# Side-chain swaps in a minibinder against an archaeal JAB domain-containing protein

Target sequence: MRRREVVVNRSVIRSILDYAKACHPKEGILLLKGSLSKNRITVNEVEIPPLAVHGFGFSNFPLHMLPLDFSVVGTAHSHPSGVLRPSITDLNKFYGRIMIIAAYPYRSEENVAVFDREGRLIEYEVVSDV

Starting binder sequence: SRAEQQAYLIRLKRRLVRQHGPEEGFRRFQQEAARNRDLAEILVDHGYMTEDEAEEYAREAAQ

Co-folded model of the target and the binder:
């Protein structure tokens, strides 16, 4: 089994929505930080990626130039279009184990969804920050 | 433990990059990690190798 329970801190959801609003009408992208185990993916922080990453998709970025950072678990990005599903281009840029999409109007968790590398919707739990 | 495996992977990459340069060292790092299913899974989990690459490298190691 490669599926894991996905748990996201509420502050992460808020940060994604706020960042998406700030970038609108342009797409925003964030790195998701947390931990991975056999049974669980925890997301407790976001990080604005380096500018070099913004110009390239993760699938096209030379992996040998990335430092090993085992706290990065995936990415989040925004859809100004309001479409809460990944495009084929999004899947080609997939990095880590999960992709979070936040869709316009970026008002609440209803505008957020989590996907795996094949674009399948993953259920997740939002928890209070610790 | 996974933390010990992650620490090993950091040391392994550092050694191979020092020995072979960034590009070839990284390739050898991926190949070496793929010899162990748990280590390969860590690299796949964090985006340093695709599942297809891990399968391919494991096949090559078995030959």
């Amino acid at each position: 089994m490669r599926r894991r329970e996905v748990v996201v801190n509420r502050s992460v959801i808020r940060s994604i929505l706020d960042y998406a609003k700030a970038c609108h009408p342009k797409e925003g992208i964030l790195l998701l930080k947390g931990s991975l185990s056999k049974n669980r993916i925890t997301v407790n922080e976001v990080e604005i990626p380096p500018l070099a990453v913004h110009g390239f998709g993760f699938s096209n970025f030379p992996l040998h130039m990335l430092p090993l950072d085992f706290s990065v678990v995936g990415t989040a990005h925004s859809h100004p279009s309001g479409v809460l599903r990944p495009s084929i281009t999004d899947l080609n840029k997939f990095y880590g184990r999960i992709m979070i999409i936040a869709a316009y109007p970026y008002r609440s968790e209803e505008n957020v969804a989590v996907f795996d590398r094949e674009g399948r919707l993953i259920e997740y739990e939002v928890v209070s920050d610790v | 433990s996974r933390a010990e495996q992650q620490a090993y992977l950091i040391r392994l990459k550092r050694r191979l990059v020092r020995q072979h340069g960034p590009e070839e060292g990284f390739r050898r790092f991926q190949q070496e990690a793929a010899r162990n299913r748990d280590l390969a899974e860590i690299l796949v989990d964090h985006g340093y190798m695709t599942e297809d690459e891990a399968e391919e490298y494991a096949r090559e190691a078995a030959q």

All structures and binding outcomes here are computed predictions, and none comes from an experiment.

## Phe29Tyr and Asp45Pro

Swapping Phe29Tyr and Asp45Pro into the binder is predicted to be severely damaging. Originally, Phe29 rests against target Leu68, and Asp45 forms salt bridges with target Arg4 and Arg97. The variant cannot be placed reliably on the target. Proline removes the charge and may distort helix 3, although the tyrosine could also contribute.

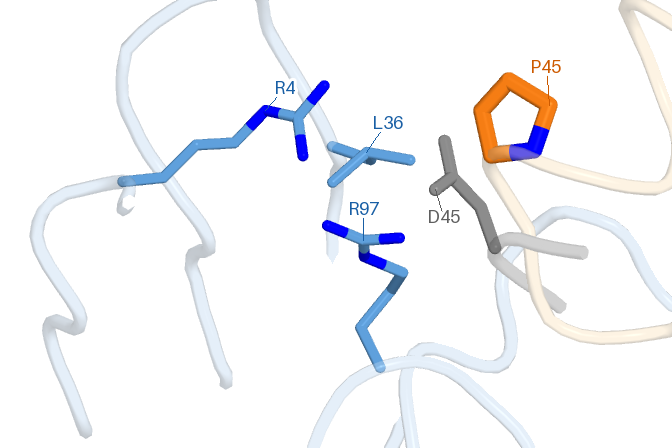
Asp45Pro, with the old side chain gray, the new one orange, and target Arg4, Leu36 and Arg97 blue. Dashes in these pictures mark polar contacts in a single prediction; the text goes by what most predictions agree on, which may be fewer bonds.

## Glu23Lys and Val44Pro

Glu23Lys with Val44Pro is inferior by the score. In the parent sequence, Glu23 lies against target His64, while Val44 only grazes target Gly96 and Arg97. No dependable bound arrangement emerges, perhaps because of the charge reversal or because proline interrupts the hydrogen bonding of helix 3.

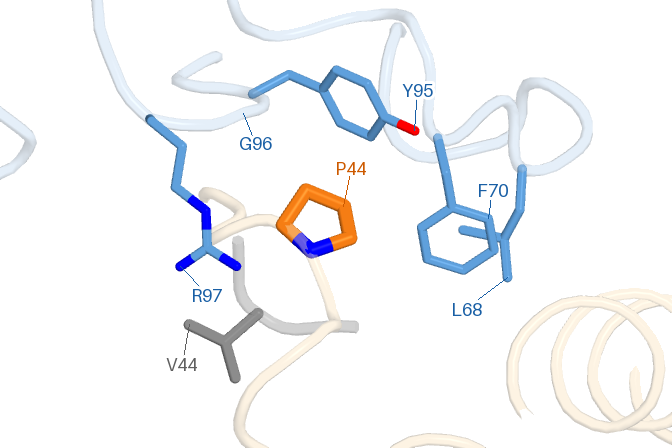
Val44Pro beside target Phe70, Gly96 and Arg97.

## Lys13His and Gly47His

Together, Lys13His and Gly47His are predicted to be advantageous, and both enter the parent sequence. His13, in helix 1, still touches target Leu68 but loses lysine's hydrogen bond to the backbone of target Leu66. In the binder's loop, where glycine made little contact, His47 meets target Gly96 and hydrogen-bonds to its backbone. This gain may offset the polar contacts lost by binder Arg2, Glu41 and His46, but neither swap is tested alone.

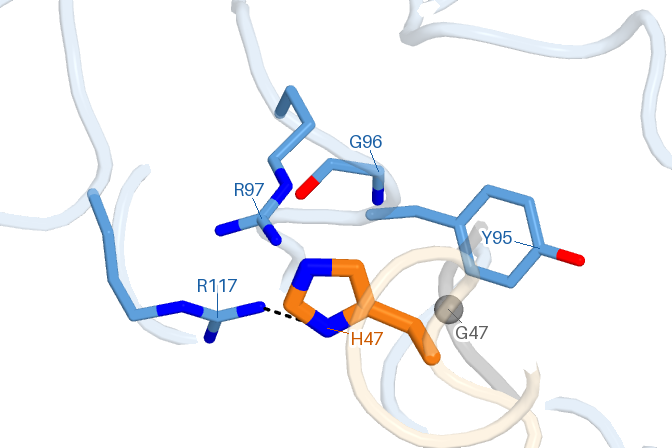
Gly47His among target Tyr95, Gly96, Arg97 and Arg117.

## Tyr48Phe

The single swap Tyr48Phe is predicted to be damaging. The ring of this loop residue stays against target Leu68 and Phe70, but its hydrogen bond to the backbone of target Asp69 disappears. The hydroxyl therefore seems useful in this setting.

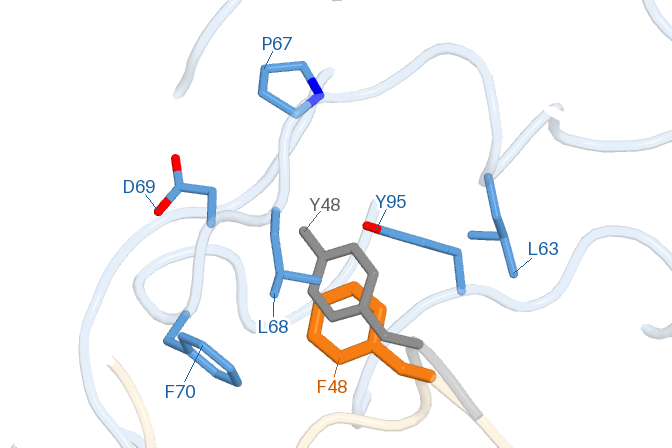
Tyr48Phe with target Leu68, Asp69 and Phe70.

## His47Gln and Tyr48Gln

By the score, the variant carrying His47Gln and Tyr48Gln is inferior. Gln47 exchanges the hydrogen bond to target Gly96 for one to target Arg117. Gln48 still reaches target Leu68 but loses target Phe70 and Asp69, suggesting that a flexible amide is a poor substitute for the aromatic ring.

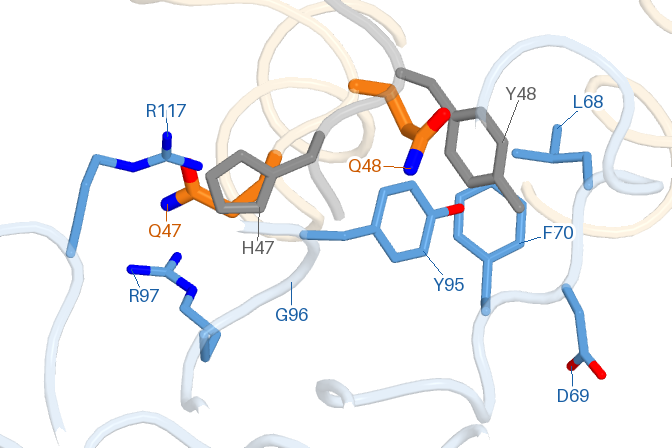
His47Gln and Tyr48Gln near target Leu68, Asp69, Phe70, Gly96 and Arg117.

## Glu23Arg and His46Gln

Combining Glu23Arg with His46Gln is predicted to be highly damaging. In the parent sequence, Glu23 touches target His64, and His46 in helix 3 fits against target Leu36 and Phe70, hydrogen-bonding to the latter's backbone. The variant's placement is uncertain, so disruption at either site could be responsible.

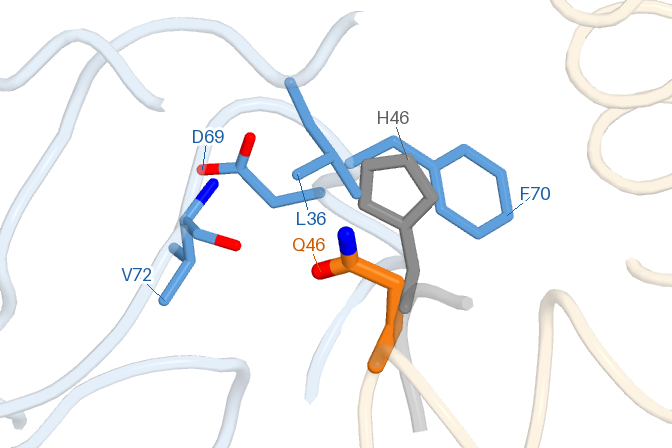
His46Gln alongside target Leu36, Phe70 and Val72.

## Gln6Leu and Asp45Asn

The pair Gln6Leu and Asp45Asn is inferior by the score. Leu6 keeps glutamine's contact with target Phe70. Asn45 preserves a backbone hydrogen bond to target Arg97 but, being neutral, loses the salt bridge. Binder Ile10, Leu43 and His46 also lose packing contacts, which may matter more than the charge.

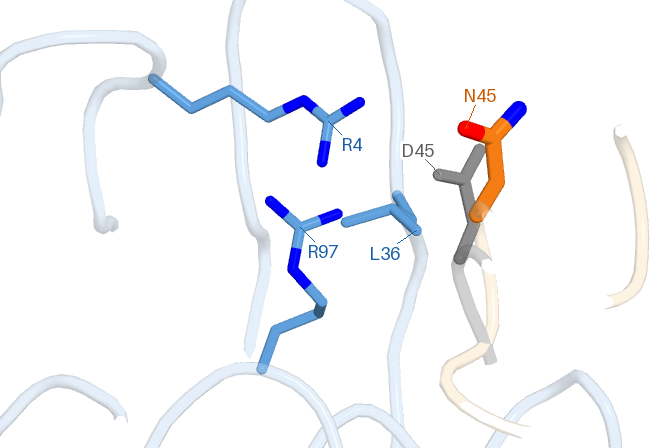
Asp45Asn with target Arg4, Leu36 and Arg97.

## Leu9Tyr and His47Arg

Leu9Tyr with His47Arg is far inferior by the score. Tyr9 retains the contact with target Phe70, and Arg47 the hydrogen bond to target Gly96. However, the arginine brings positive charge close to target Arg97 and Arg117. Repulsion is a plausible cause, though the bulkier Tyr9 may share the blame.

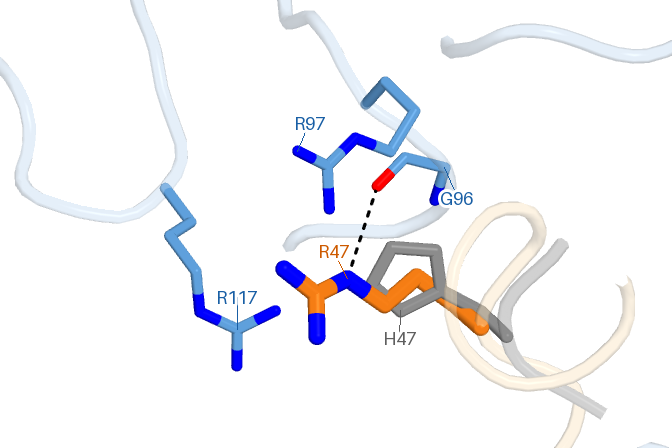
His47Arg near target Gly96, Arg97 and Arg117.

## Leu9Ala and Tyr48Ile

Introducing Leu9Ala and Tyr48Ile is predicted to be damaging. Both new residues still touch target Phe70, and Ile48 also meets target Leu68, but the hydrogen bond to target Asp69 is gone. The smaller side chains probably cover this hydrophobic patch less fully.

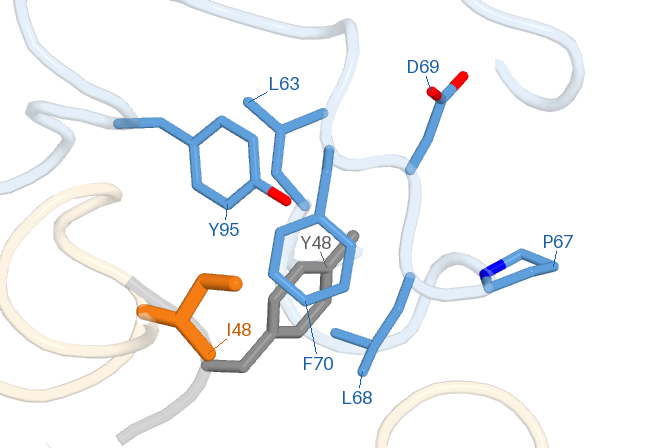
Tyr48Ile beside target Leu68, Asp69 and Phe70.

## Phe26Val and Leu43Trp

The swaps Phe26Val and Leu43Trp are predicted to be severely damaging. In the parent sequence, Phe26 in helix 2 covers target Leu63 and His64, and Leu43 in helix 3 adjoins target Phe70. The variant yields no trustworthy complex. Valine may leave a gap, while tryptophan may crowd its neighbours.

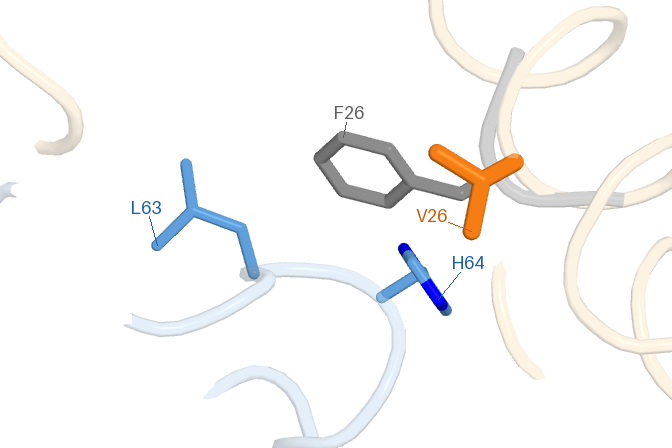
Phe26Val, laid onto the earlier design's pose, with target Leu63 and His64.

## Pro22His and His46Trp

Pro22His and His46Trp are predicted to be tolerated, leaving the score about level and the parent sequence unchanged. Whereas Pro22 only brushes target His64, His22 contacts target Met65. Trp46 extends from target Leu36 and Phe70 to Ser71 and Val73 but lacks histidine's hydrogen bond, and binder Leu43 loses touch with target Phe70. These gains and losses may cancel.

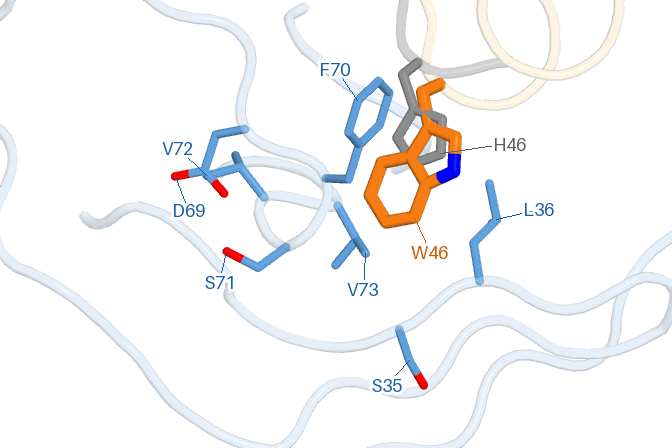
His46Trp among target Leu36, Phe70, Ser71 and Val73.

## Asp45Thr and His47Gly

The variant with Asp45Thr and His47Gly is superior by the score and becomes the parent sequence. Thr45 gives up the salt bridge to target Arg97 but keeps the backbone hydrogen bond. Gly47 loses histidine's contacts with target Gly96 and instead bonds through its backbone to target Arg117. Binder Tyr48 now touches and hydrogen-bonds to target Tyr95, so the two swaps may let the loop settle more favorably.

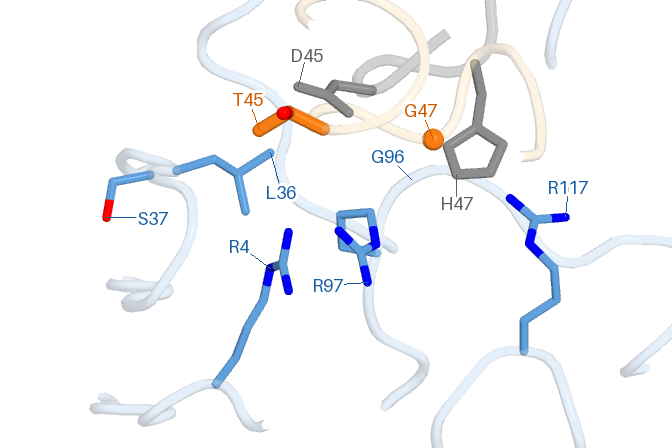
His47Gly and Asp45Thr with target Gly96, Arg97 and Arg117.

## Gln6Leu and Pro22Asn

Gln6Leu paired with Pro22Asn is predicted to be strongly damaging. The two positions keep their respective target partners, Phe70 and Met65. Elsewhere, binder Ile10 loses target Leu68, and binder His46 loses its hydrogen bond to target Phe70. Both variants containing Leu6 lose that Ile10 contact, hinting that this swap shifts helix 1.

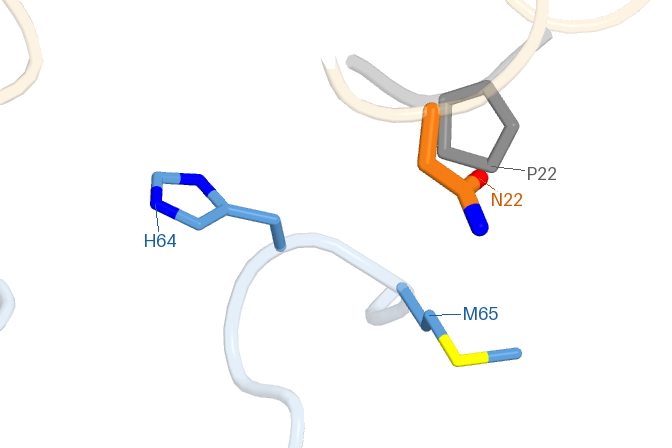
Pro22Asn next to target His64 and Met65.

## Tyr48Phe in the Thr45 and Gly47 background

Here Tyr48Phe is predicted to be advantageous, and it is carried forward. Phe48 keeps tyrosine's packing against target Leu68, Phe70 and Tyr95 while losing the hydrogen bond to Tyr95. Meanwhile, binder His13 and Glu23 gain hydrogen bonds to target His64.

Earlier, the same swap cost a bond to target Asp69, which Tyr48 no longer makes in this background. The hydroxyl's value thus appears to depend on how the surrounding loop sits.

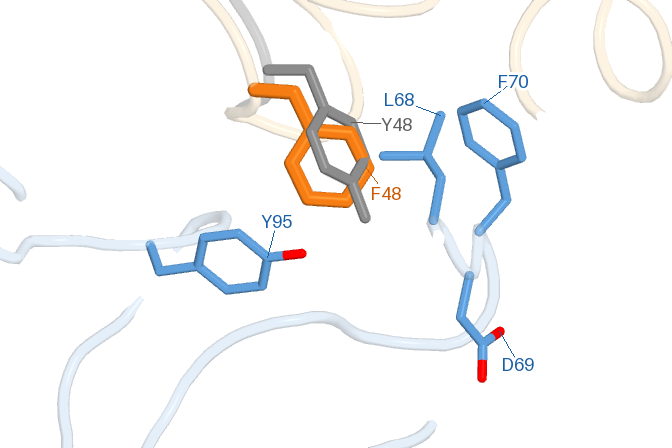
Tyr48Phe amid target Leu68, Asp69, Phe70 and Tyr95.

## Phe26Leu and Phe48Tyr

By the score, Phe26Leu with Phe48Tyr is far inferior. Unlike the phenylalanine it replaces, Leu26 scarcely reaches target His64, and binder His13, Pro22 and Glu23 also lose interactions with that residue. Tyr48 hydrogen-bonds to target Asp69 and Tyr95, evidently without compensating. Undoing the previous swap should carry a cost, which the loss of the Phe26 ring probably deepens.

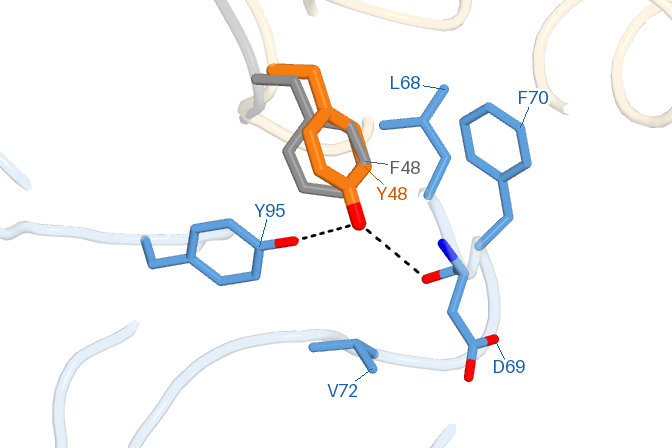
Phe48Tyr beside target Leu68, Asp69, Phe70 and Tyr95.

## Glu23Asp and Leu43Tyr

Glu23Asp and Leu43Tyr together are predicted to be highly damaging. The shorter Asp23 still hydrogen-bonds to target His64, but neither it nor binder Pro22 packs there any longer. Tyr43 adds target Leu68 to its contact with target Phe70. Looser packing by helix 2 or excess bulk in helix 3 could explain the result.

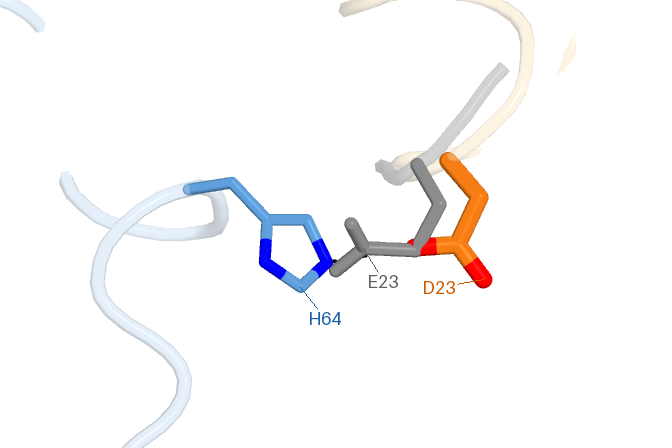
Glu23Asp at target His64, with the old binder laid onto the new pose.

## Thr50Tyr

Thr50Tyr alone is inferior by the score. Both residues at this loop position lie against target Arg117, so the local contacts do not explain the difference. Binder Glu23 loses its packing against target His64, possibly reflecting a wider shift.

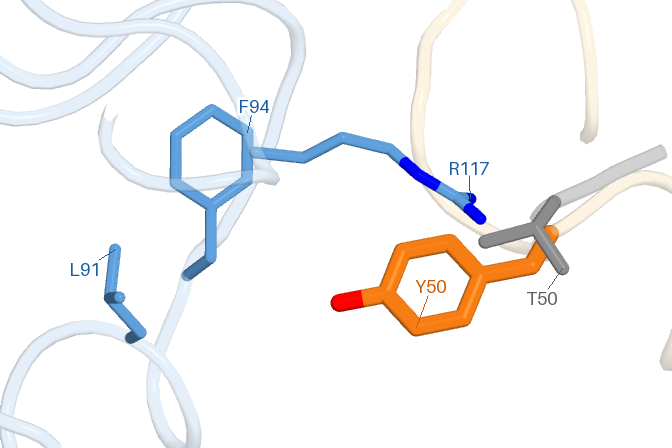
Thr50Tyr near target Leu91, Phe94 and Arg117.

## Lys13His, Asp45Thr and Tyr48Phe together

The best design carries Lys13His, Asp45Thr and Tyr48Phe, with position 47 back at glycine. It is far superior to the start by the score, and its interface is predicted with confidence.

Final binder sequence: SRAEQQAYLIRLHRRLVRQHGPEEGFRRFQQEAARNRDLAEILVTHGFMTEDEAEEYAREAAQ

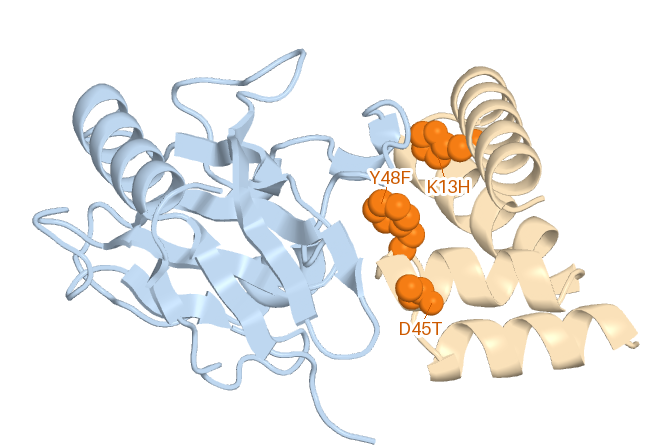
The final complex, with the target pale blue, the binder pale orange and side chains that differ from the start as orange spheres.

The predictions favor a binder that encloses target Leu68 and Phe70 with hydrophobic side chains, supplied here by Leu9, Ile10, Phe29, Ile42, Leu43 and Phe48, with Gln6 and His13 alongside. Binder position 46 suits a ring against target Leu36 and Phe70, either histidine or apparently tryptophan. Binder Pro22, Glu23 and Phe26 hold a second site around target His64.

Near target Arg97 and Arg117, the favored binder pair is Thr45 and Gly47, which use backbone hydrogen bonds and need no salt bridge. Position 48 does best with an aromatic ring, and with phenylalanine once that pair is present.

Though the evidence comes mostly from paired swaps, the predictions discourage proline in helix 3, positive charge at binder positions 23 and 47, leucine at 6, smaller side chains at 26, and large rings at 9, 43 and 50.